Reshaping a minibinder for a DUF4442 protein

The target is a DUF4442 domain-containing protein from Bdellovibrionota, possibly one domain of a longer chain. Its site consists mainly of helices near the N-terminus, with a short stretch of strand.

Target sequence: MKFAFNLIDKLMKNPTTMNLMALNKVLTVGIAFNAPHGFKIKEISEDNVRISLPNRKLNHNHLGGIHACAMATVGEYCAGMSLLKTFGASKYRLILSDLHVKYTYQGRSDLEGSCSPRQIDQTAVKKVLETDGKYLQKLETQIRDKNGKDVALVTTTWQLKSWDQVKTLS

The binder has 76 residues and three helices.

Starting sequence: SMAAYEREFDAFARELVDEVGPGNMTRTPRLLAALVYLYVAGGENLSDFDLDDDERAKVAELSEVARERLARYRGQ

Here is the predicted structure of the unmutated complex.
Amino acid sequence: MKFAFNLIDKLMKNPTTMNLMALNKVLTVGIAFNAPHGFKIKEISEDNVRISLPNRKLNHNHLGGIHACAMATVGEYCAGMSLLKTFGASKYRLILSDLHVKYTYQGRSDLEGSCSPRQIDQTAVKKVLETDGKYLQKLETQIRDKNGKDVALVTTTWQLKSWDQVKTLS
Amino acid sequence: SMAAYEREFDAFARELVDEVGPGNMTRTPRLLAALVYLYVAGGENLSDFDLDDDERAKVAELSEVARERLARYRGQ
């Protein structure tokens, strides 16, 4: 498993088209819940994590639009990958503590989530982890359709803990 | 394109999984296939990964087979 984290980190550090393809394949293995949805990371940079949510039957609700929970899932994925891009795959234990979605338009096309890692104040995170042993990071991810229309806003709150502190207690 | 890489990887990984076999160095054959693909097709440096001696030997062994399979897929 250690080499899996090294592979993920290397692919995120140099996110060429080939490396993003490989990253998507690796994460489909690592995050089985996401696999049926067909998510594809299109960009992972210091400024933006962009992940597509395809308009396919497995992602539809009973009315033929994109399922509300599929939007929540890709939003959570964008936010989690923003944290991994910022800190690396193995540095902190990341647990989702809160998920809130405001739906503002019907999803009738492929959708895309966008979350900026710039929302993360790395200095504040490191400082609070040193003093408190945990940090709560809120991240916003905007879901848009193929025409750029805002469809939903996914707000996630993440509990970050240092693995070193966890290992010290065991 | 990403789709072109996906098609090449899927063809490559299917054949490589048959060569890996069950119960060897990894329980996630697709993860190993991804590393071998990046090495063979992408020119990645294996020293950048935290591989032990057994993992490194297995990657080298599979890479010889993988180069032939990739050349065949590409029509070379």

Every structure and binding effect here is computed, not measured. Each mutant is built from, and compared with, the current lead, initially the starting design. Replacements are always in the binder, and the residues they contact are the target's.

1. The first mutant changes alanine 41 to isoleucine, phenylalanine 49 to tyrosine and aspartate 50 to glycine. Ala41 grazes target Met18; in the loop, Phe49 lies against Asn6, Leu7 and Lys10, and Asp50 brushes Lys2, Phe3 and Asn6. Is the binder improved? It appears not; predicted binding worsens greatly. No reliable pose emerges to show why.

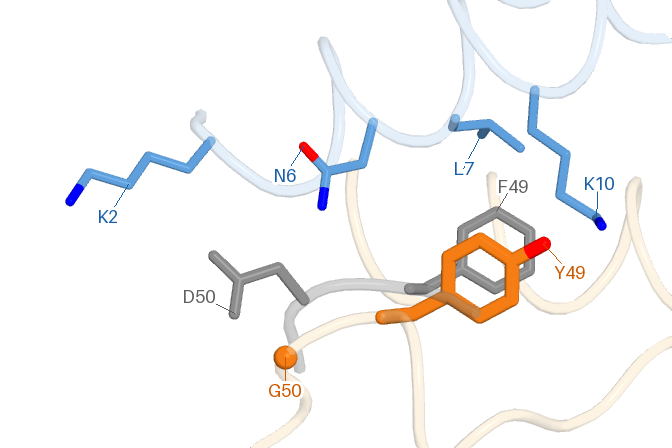
Phenylalanine 49 to tyrosine and aspartate 50 to glycine, overlaid on the earlier pose near target Lys2, Asn6, Leu7 and Lys10, with old side chains gray, new ones orange and target residues blue. Throughout, dashed lines are the polar contacts of just the one model drawn; only those that persist from model to model count as bonds in the text.

2. Next come methionine 2 to phenylalanine, threonine 28 to isoleucine and arginine 30 to tryptophan. Met2 touches target Leu20 and Met21, Thr28 has no steady partner, and Arg30 meets Val29. Does the binder become less sticky? No, it is predicted to be about equally sticky. Phe2 adds Asn24 and Lys40, Ile28 reaches Met1, and Trp30 keeps Val29, so extra contact need not help.

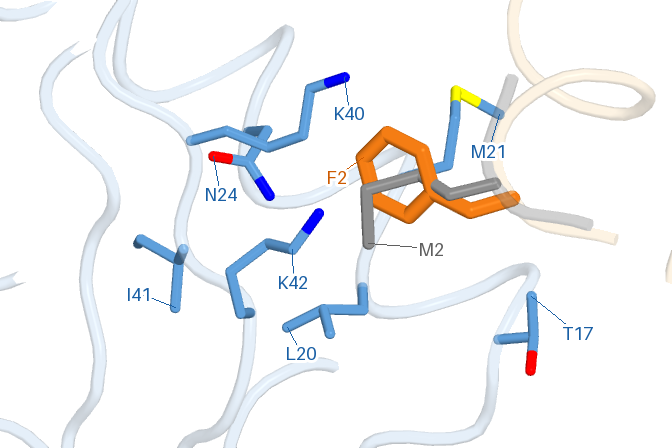
Methionine 2 to phenylalanine, near target Leu20, Met21, Asn24 and Lys40.

3. Take aspartate 10 to tyrosine, leucine 31 to arginine and leucine 38 to methionine. Asp10 pairs with target Lys25, Leu31 touches Phe3 and Val26, and Leu38 meets Leu11, Met18 and Ala22. Does binding improve or worsen? It worsens sharply in the prediction, leaving no trustworthy pose. Losing a salt bridge and putting charge among hydrophobic residues are both plausible causes.

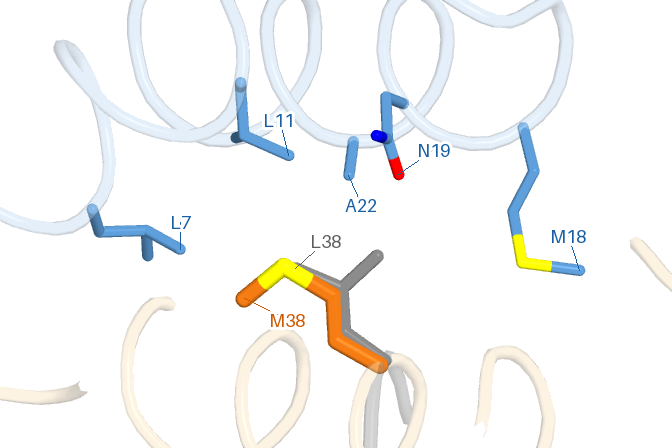
Leucine 38 to methionine, overlaid on the earlier pose near target Leu11, Met18 and Ala22.

4. This mutant carries phenylalanine 9 to tyrosine and glutamate 44 to isoleucine. Phe9 rests on target Met21 and Lys25, while Glu44 forms a salt bridge with Lys10. True or false: binding changes very little. False; predicted binding deteriorates badly. The model cannot place the binder with confidence, so the cause is unclear.

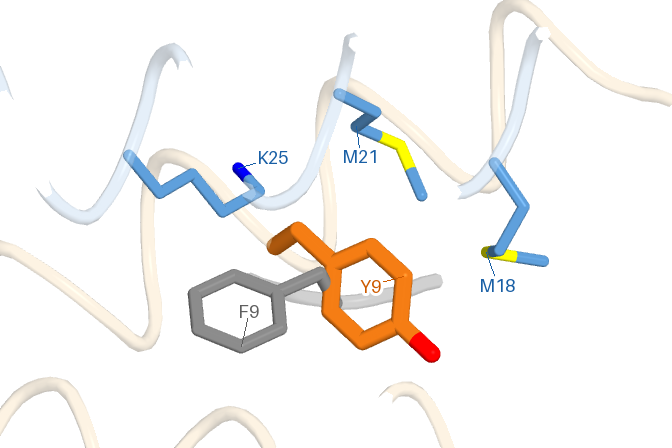
Phenylalanine 9 to tyrosine, near target Met18, Met21 and Lys25.

5. In the second helix, the replacements are arginine 30 to glutamine and alanine 34 to valine. Arg30 touches target Val29, and Ala34 hardly reaches Val26. Does the pair undermine what the current lead does well? No, it builds on it with a large predicted gain and becomes the current lead. Gln30 keeps Val29, while Val34 settles against Ala22 and Val26. Valine may fill a hydrophobic gap, though neither replacement is tested alone.

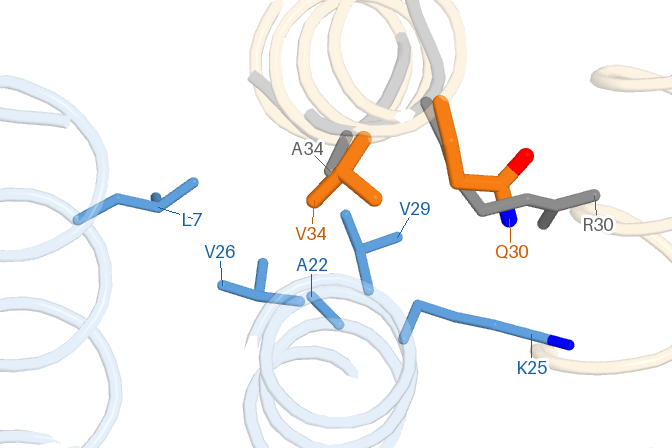
Arginine 30 to glutamine and alanine 34 to valine, near target Ala22, Val26 and Val29.

6. Consider glutamate 19 to lysine, glycine 42 to glutamate and aspartate 50 to glutamate. Glu19 has no steady partner, Gly42 skims target Met18, and Asp50 touches Lys2. Which direction does binding move? Steeply downward, in the model. Lys19 stays free, Glu42 hydrogen-bonds to Asn14, and Glu50 loses Lys2. Binder Met2 also leaves Leu20 and Met21, suggesting that the larger residues disturb the fit.

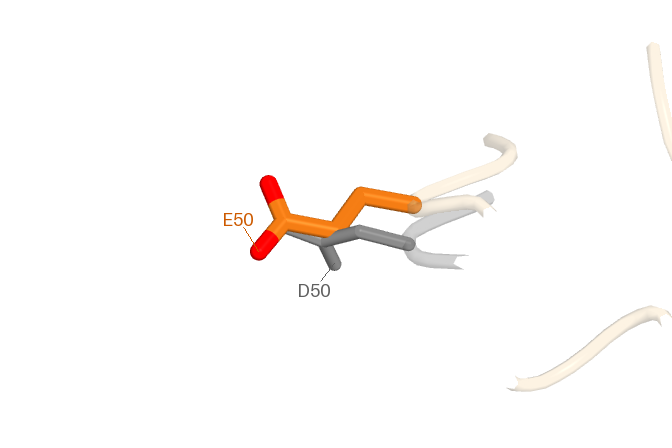
Aspartate 50 to glutamate, with the old binder overlaid on the new pose and no target residue close enough to draw.

7. Now come alanine 13 to glutamate, glutamate 19 to lysine and glutamine 30 to arginine. Only Gln30 has a steady partner, target Val29. Is the binder improved? It appears so, by a wide predicted margin, and this becomes the current lead. Arg30 keeps Val29, while Glu13 and Lys19 make no lasting contact. Binder Leu32 gains Phe3 and Phe49 gains Asn6, but the contacts do little to explain so large a gain.

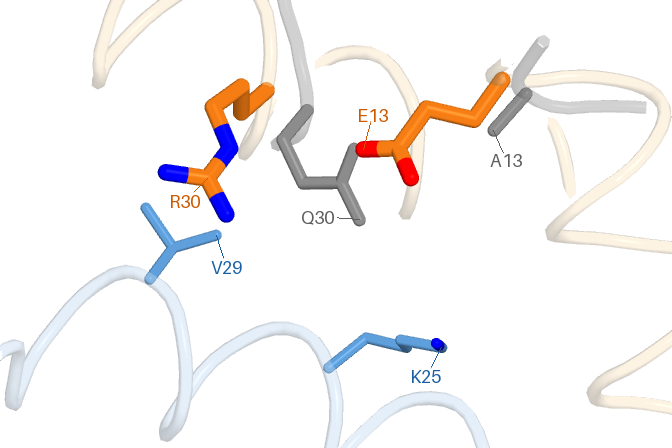
Glutamine 30 to arginine and alanine 13 to glutamate, with target Lys25 and Val29.

8. The replacements are glutamate 44 to valine, phenylalanine 49 to tyrosine and arginine 69 to phenylalanine. Glu44 pairs with target Lys10, Phe49 touches Asn6 and Leu7, and Arg69 has no steady partner. Does the binder become less sticky? No, it is predicted to be stickier, and takes over as the current lead. Tyr49 adds Lys10, while Val44 and Phe69 make no steady contact. Binder positions 44 and 48 both lose their salt bridges to Lys10, so those appear dispensable; the tyrosine's packing may compensate.

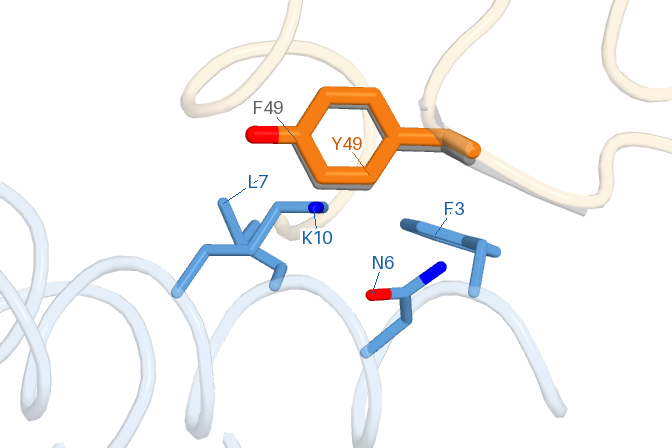
Phenylalanine 49 to tyrosine, near target Phe3, Asn6, Leu7 and Lys10.

9. Take phenylalanine 9 to proline, leucine 38 to isoleucine and glycine 42 to alanine. Phe9 covers target Met21 and Lys25, Leu38 meets Met18 and Ala22, and Gly42 grazes Met18. Does this improve or worsen binding? It worsens predicted binding severely, and no dependable pose remains. Proline may disrupt the first helix, though the other replacements could contribute.

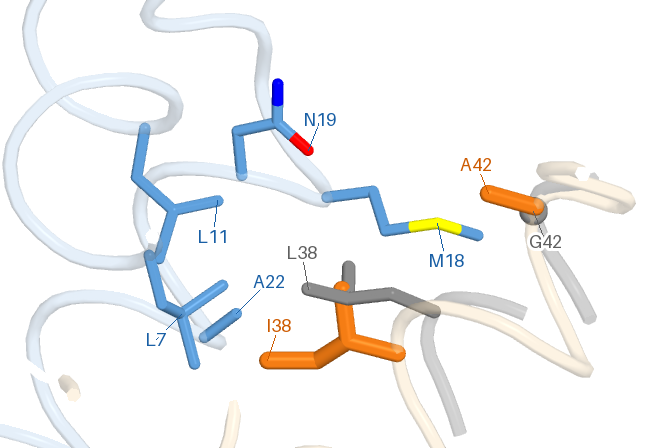
Leucine 38 to isoleucine and glycine 42 to alanine, overlaid on the earlier pose near target Met18 and Ala22.

10. This mutant changes methionine 2 to glutamate and arginine 27 to threonine. Met2 touches target Leu20, Met21 and Lys42, and Arg27 touches Met1. True or false: binding changes very little. True, as modelled. Glu2 retains only Met21, and Thr27 just brushes Met1 and Val29, suggesting that these edge contacts matter little.

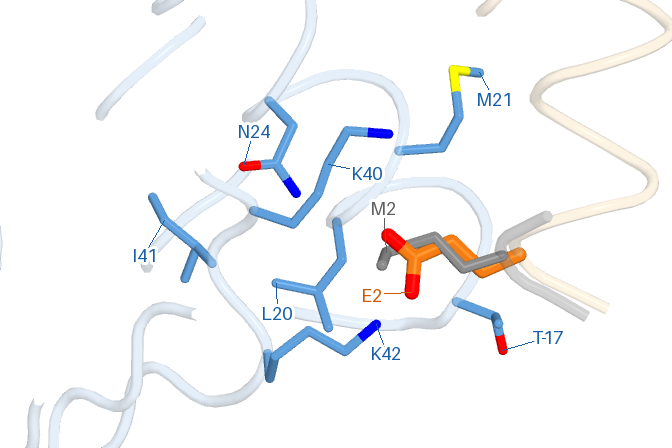
Methionine 2 to glutamate, near target Leu20, Met21 and Lys42.

11. Next are threonine 28 to phenylalanine, leucine 31 to valine and leucine 38 to tyrosine. Thr28 skims target Met1 and Phe3, Leu31 spans those plus Val26 and Val29, and Leu38 meets Met18 and Ala22. Do they undermine the current lead? Yes, heavily, according to the prediction. Phe28 lies against Met1 and Phe3, and Val31 loses Val26. Tyr38 gains Leu7, Leu11 and a hydrogen bond to Asn19 but leaves Ala22. The leucines' shapes probably suit this surface better.

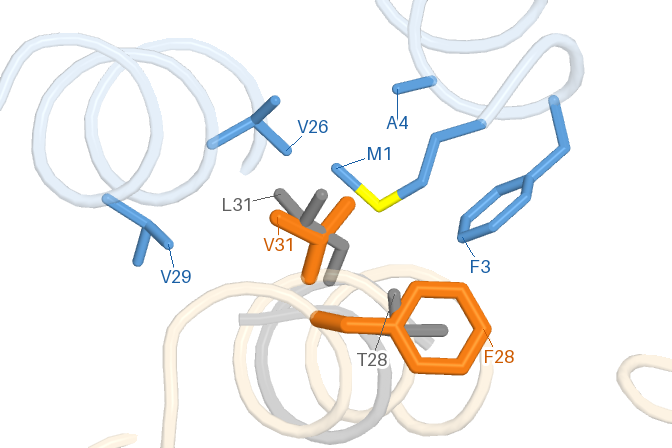
Leucine 31 to valine and threonine 28 to phenylalanine, near target Met1, Phe3, Val26 and Val29.

12. Consider serine 47 to alanine, aspartate 50 to glutamate and phenylalanine 69 to arginine. Only Asp50 has a steady partner, target Lys2. Which way does binding move? Downward, the model predicts. Glu50 keeps Lys2 and the other two remain free, while binder Arg27 trades Met1 for a hydrogen bond to Gly30's backbone. These contacts leave the loss unexplained.

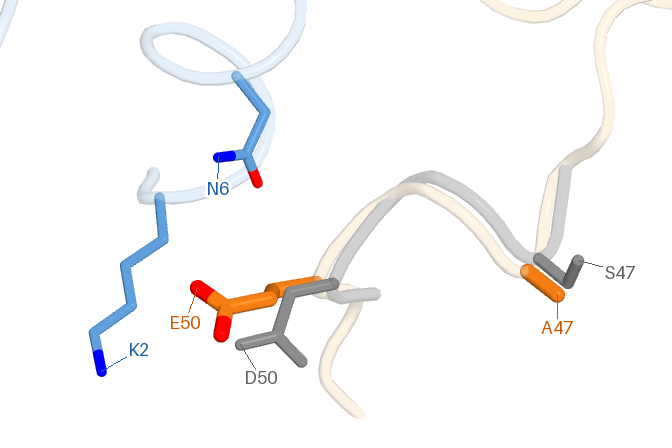
Aspartate 50 to glutamate and serine 47 to alanine, with target Lys2 and Asn6.

13. Here the replacements are glutamate 6 to tyrosine, threonine 28 to isoleucine and alanine 41 to valine. Glu6 pairs with target Lys25 and Lys40, Thr28 skims Met1 and Phe3, and Ala41 grazes Met18. Is the binder improved? It appears not; predicted binding hardly changes. Tyr6 lies against Met21 and both lysines and hydrogen-bonds to Asn24, Ile28 meets Met1, and Val41 meets Met18. New packing may offset the lost salt bridges.

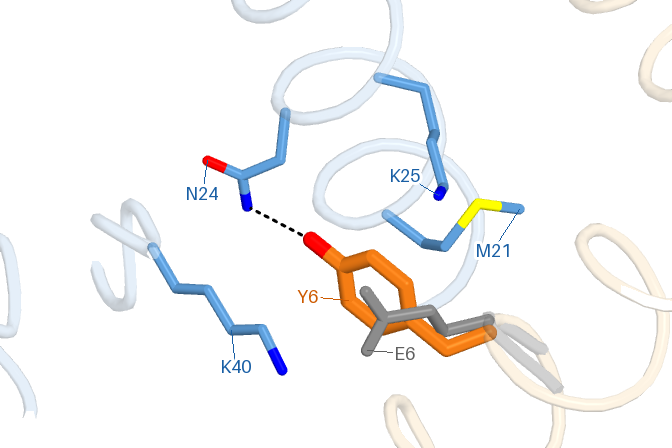
Glutamate 6 to tyrosine, near target Met21, Asn24, Lys25 and Lys40.

14. Take phenylalanine 9 to tyrosine, arginine 27 to threonine and valine 34 to isoleucine. Phe9 touches target Met21 and Lys25, Arg27 touches Met1, and Val34 meets Ala22 and Val26. Does the binder become less sticky? No, it is expected to be about as sticky. Tyr9 and Ile34 keep the old partners, Ile34 adds Lys25, and Thr27 moves to Val29. Similar chemistry probably preserves the fit, so mutant 4's loss cannot simply be blamed on Tyr9.

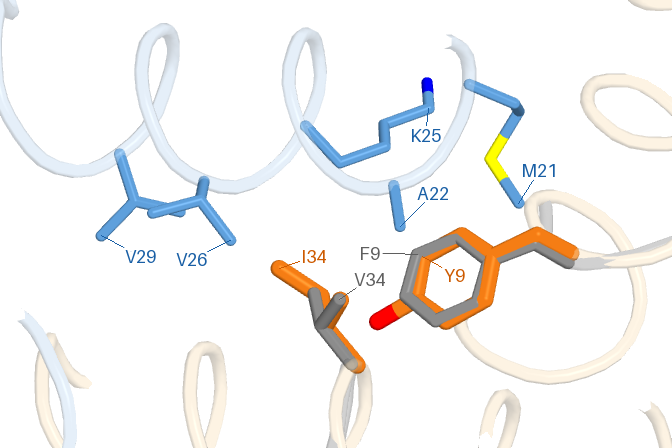
Valine 34 to isoleucine and phenylalanine 9 to tyrosine, near target Met21, Ala22, Lys25 and Val26.

15. Now come glutamate 6 to aspartate, arginine 27 to tyrosine and arginine 30 to leucine. Glu6 pairs with target Lys25 and Lys40, Arg27 touches Met1, and Arg30 touches Val29. Does binding improve or worsen? It worsens greatly in the model. Asp6 keeps both salt bridges, Leu30 keeps Val29, and Tyr27 spreads over Met1, Val26, Val29 and Gly30. Binder Leu31 loses Met1 and Val29, perhaps crowded out by the ring.

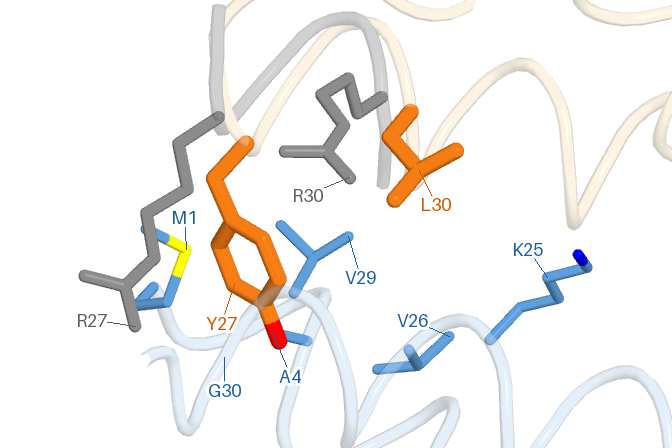
Arginine 27 to tyrosine and arginine 30 to leucine, near target Met1, Val26, Val29 and Gly30.

16. This mutant carries aspartate 10 to glutamine, arginine 27 to methionine and glutamate 55 to isoleucine. Asp10 pairs with target Lys25, Arg27 touches Met1, and Glu55 touches Phe3. True or false: binding changes very little. False; computed binding deteriorates sharply. Gln10 only grazes Lys25, Ile55 has no steady partner, and Met27 takes up Phe3 as binder Leu31 and Leu32 lose it. Both the missing salt bridge and the rearranged packing may cost.

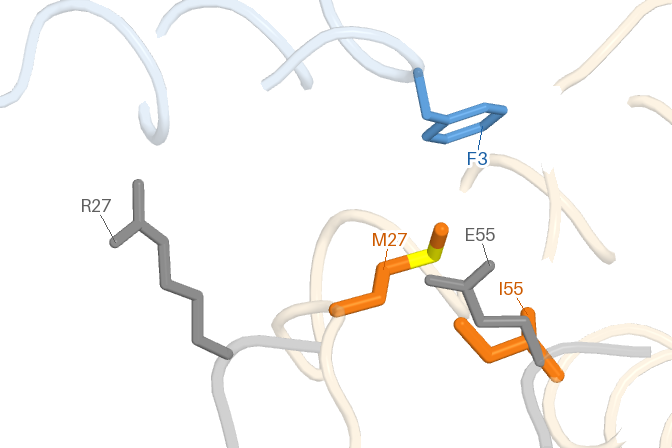
Arginine 27 to methionine and glutamate 55 to isoleucine, with the old binder overlaid on the new pose near target Phe3.

17. Consider arginine 27 to leucine, aspartate 48 to lysine and tyrosine 49 to lysine. Arg27 touches target Met1, Asp48 makes a backbone hydrogen bond with Asn6, and Tyr49 covers Asn6, Leu7 and Lys10. Do these undermine the current lead? Yes, with a large predicted loss. The pose shifts, Leu27 meets Phe3, and neither lysine holds a contact. Nearby target Lys2 and Lys10 may repel the added positive charge.

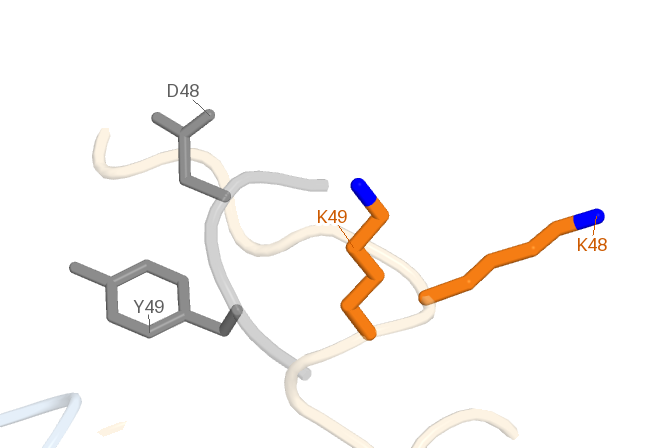
Tyrosine 49 to lysine and aspartate 48 to lysine, with the old binder overlaid on the new pose and no target residue close enough to draw.

18. The replacements are arginine 30 to leucine and leucine 35 to isoleucine. Arg30 touches target Val29, and Leu35 touches Leu7. Which direction does binding move? Downward, as modelled. Both partners remain and Ile35 adds Phe3, while binder Glu6 loses its packing against Lys25. The contacts offer no clear explanation.

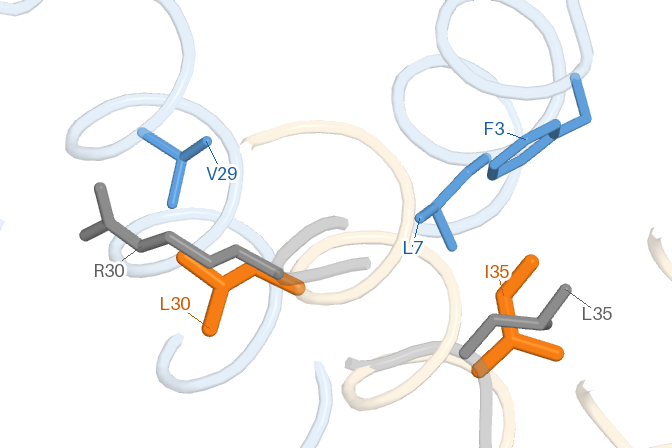
Leucine 35 to isoleucine and arginine 30 to leucine, near target Phe3, Leu7 and Val29.

The best design is mutant 8, with a confidently modelled interface and far better predicted binding than the start. It carries Glu13, Lys19, Val34, Val44, Tyr49 and Phe69.

Final sequence: SMAAYEREFDAFERELVDKVGPGNMTRTPRLLAVLVYLYVAGGVNLSDYDLDDDERAKVAELSEVAREFLARYRGQ

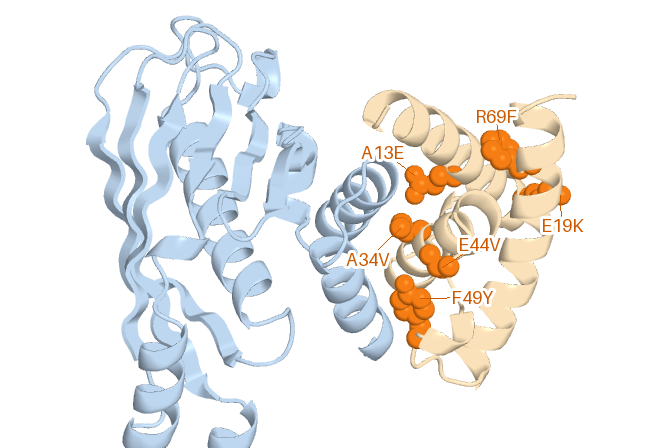
The final complex, with the target pale blue, the binder pale orange and side chains that differ from the start as orange spheres.

The predictions favor a hydrophobic second helix on the binder: leucine at 31 against target Phe3 and Val26, valine or isoleucine at 34 against Ala22 and Val26, and leucine at 35 and 38 against Leu7 and Met18 respectively. They also favor binder aromatics at 5, 9 and 37 around target Met21, aspartate at 10 facing Lys25, and an aromatic at 49 beside Asn6, Leu7 and Lys10. Binder positions 2 and 6 look more forgiving, and salt bridges to target Lys10 seem optional.

Because replacements come in groups, the warnings are tentative. The predictions disfavor replacing binder Leu31 or Leu38, removing the charge at 10, and introducing proline at 9, large hydrophobic residues at 27, leucine at 30, anything larger than glycine at 42, lysines at 48 and 49, or glutamate at 50.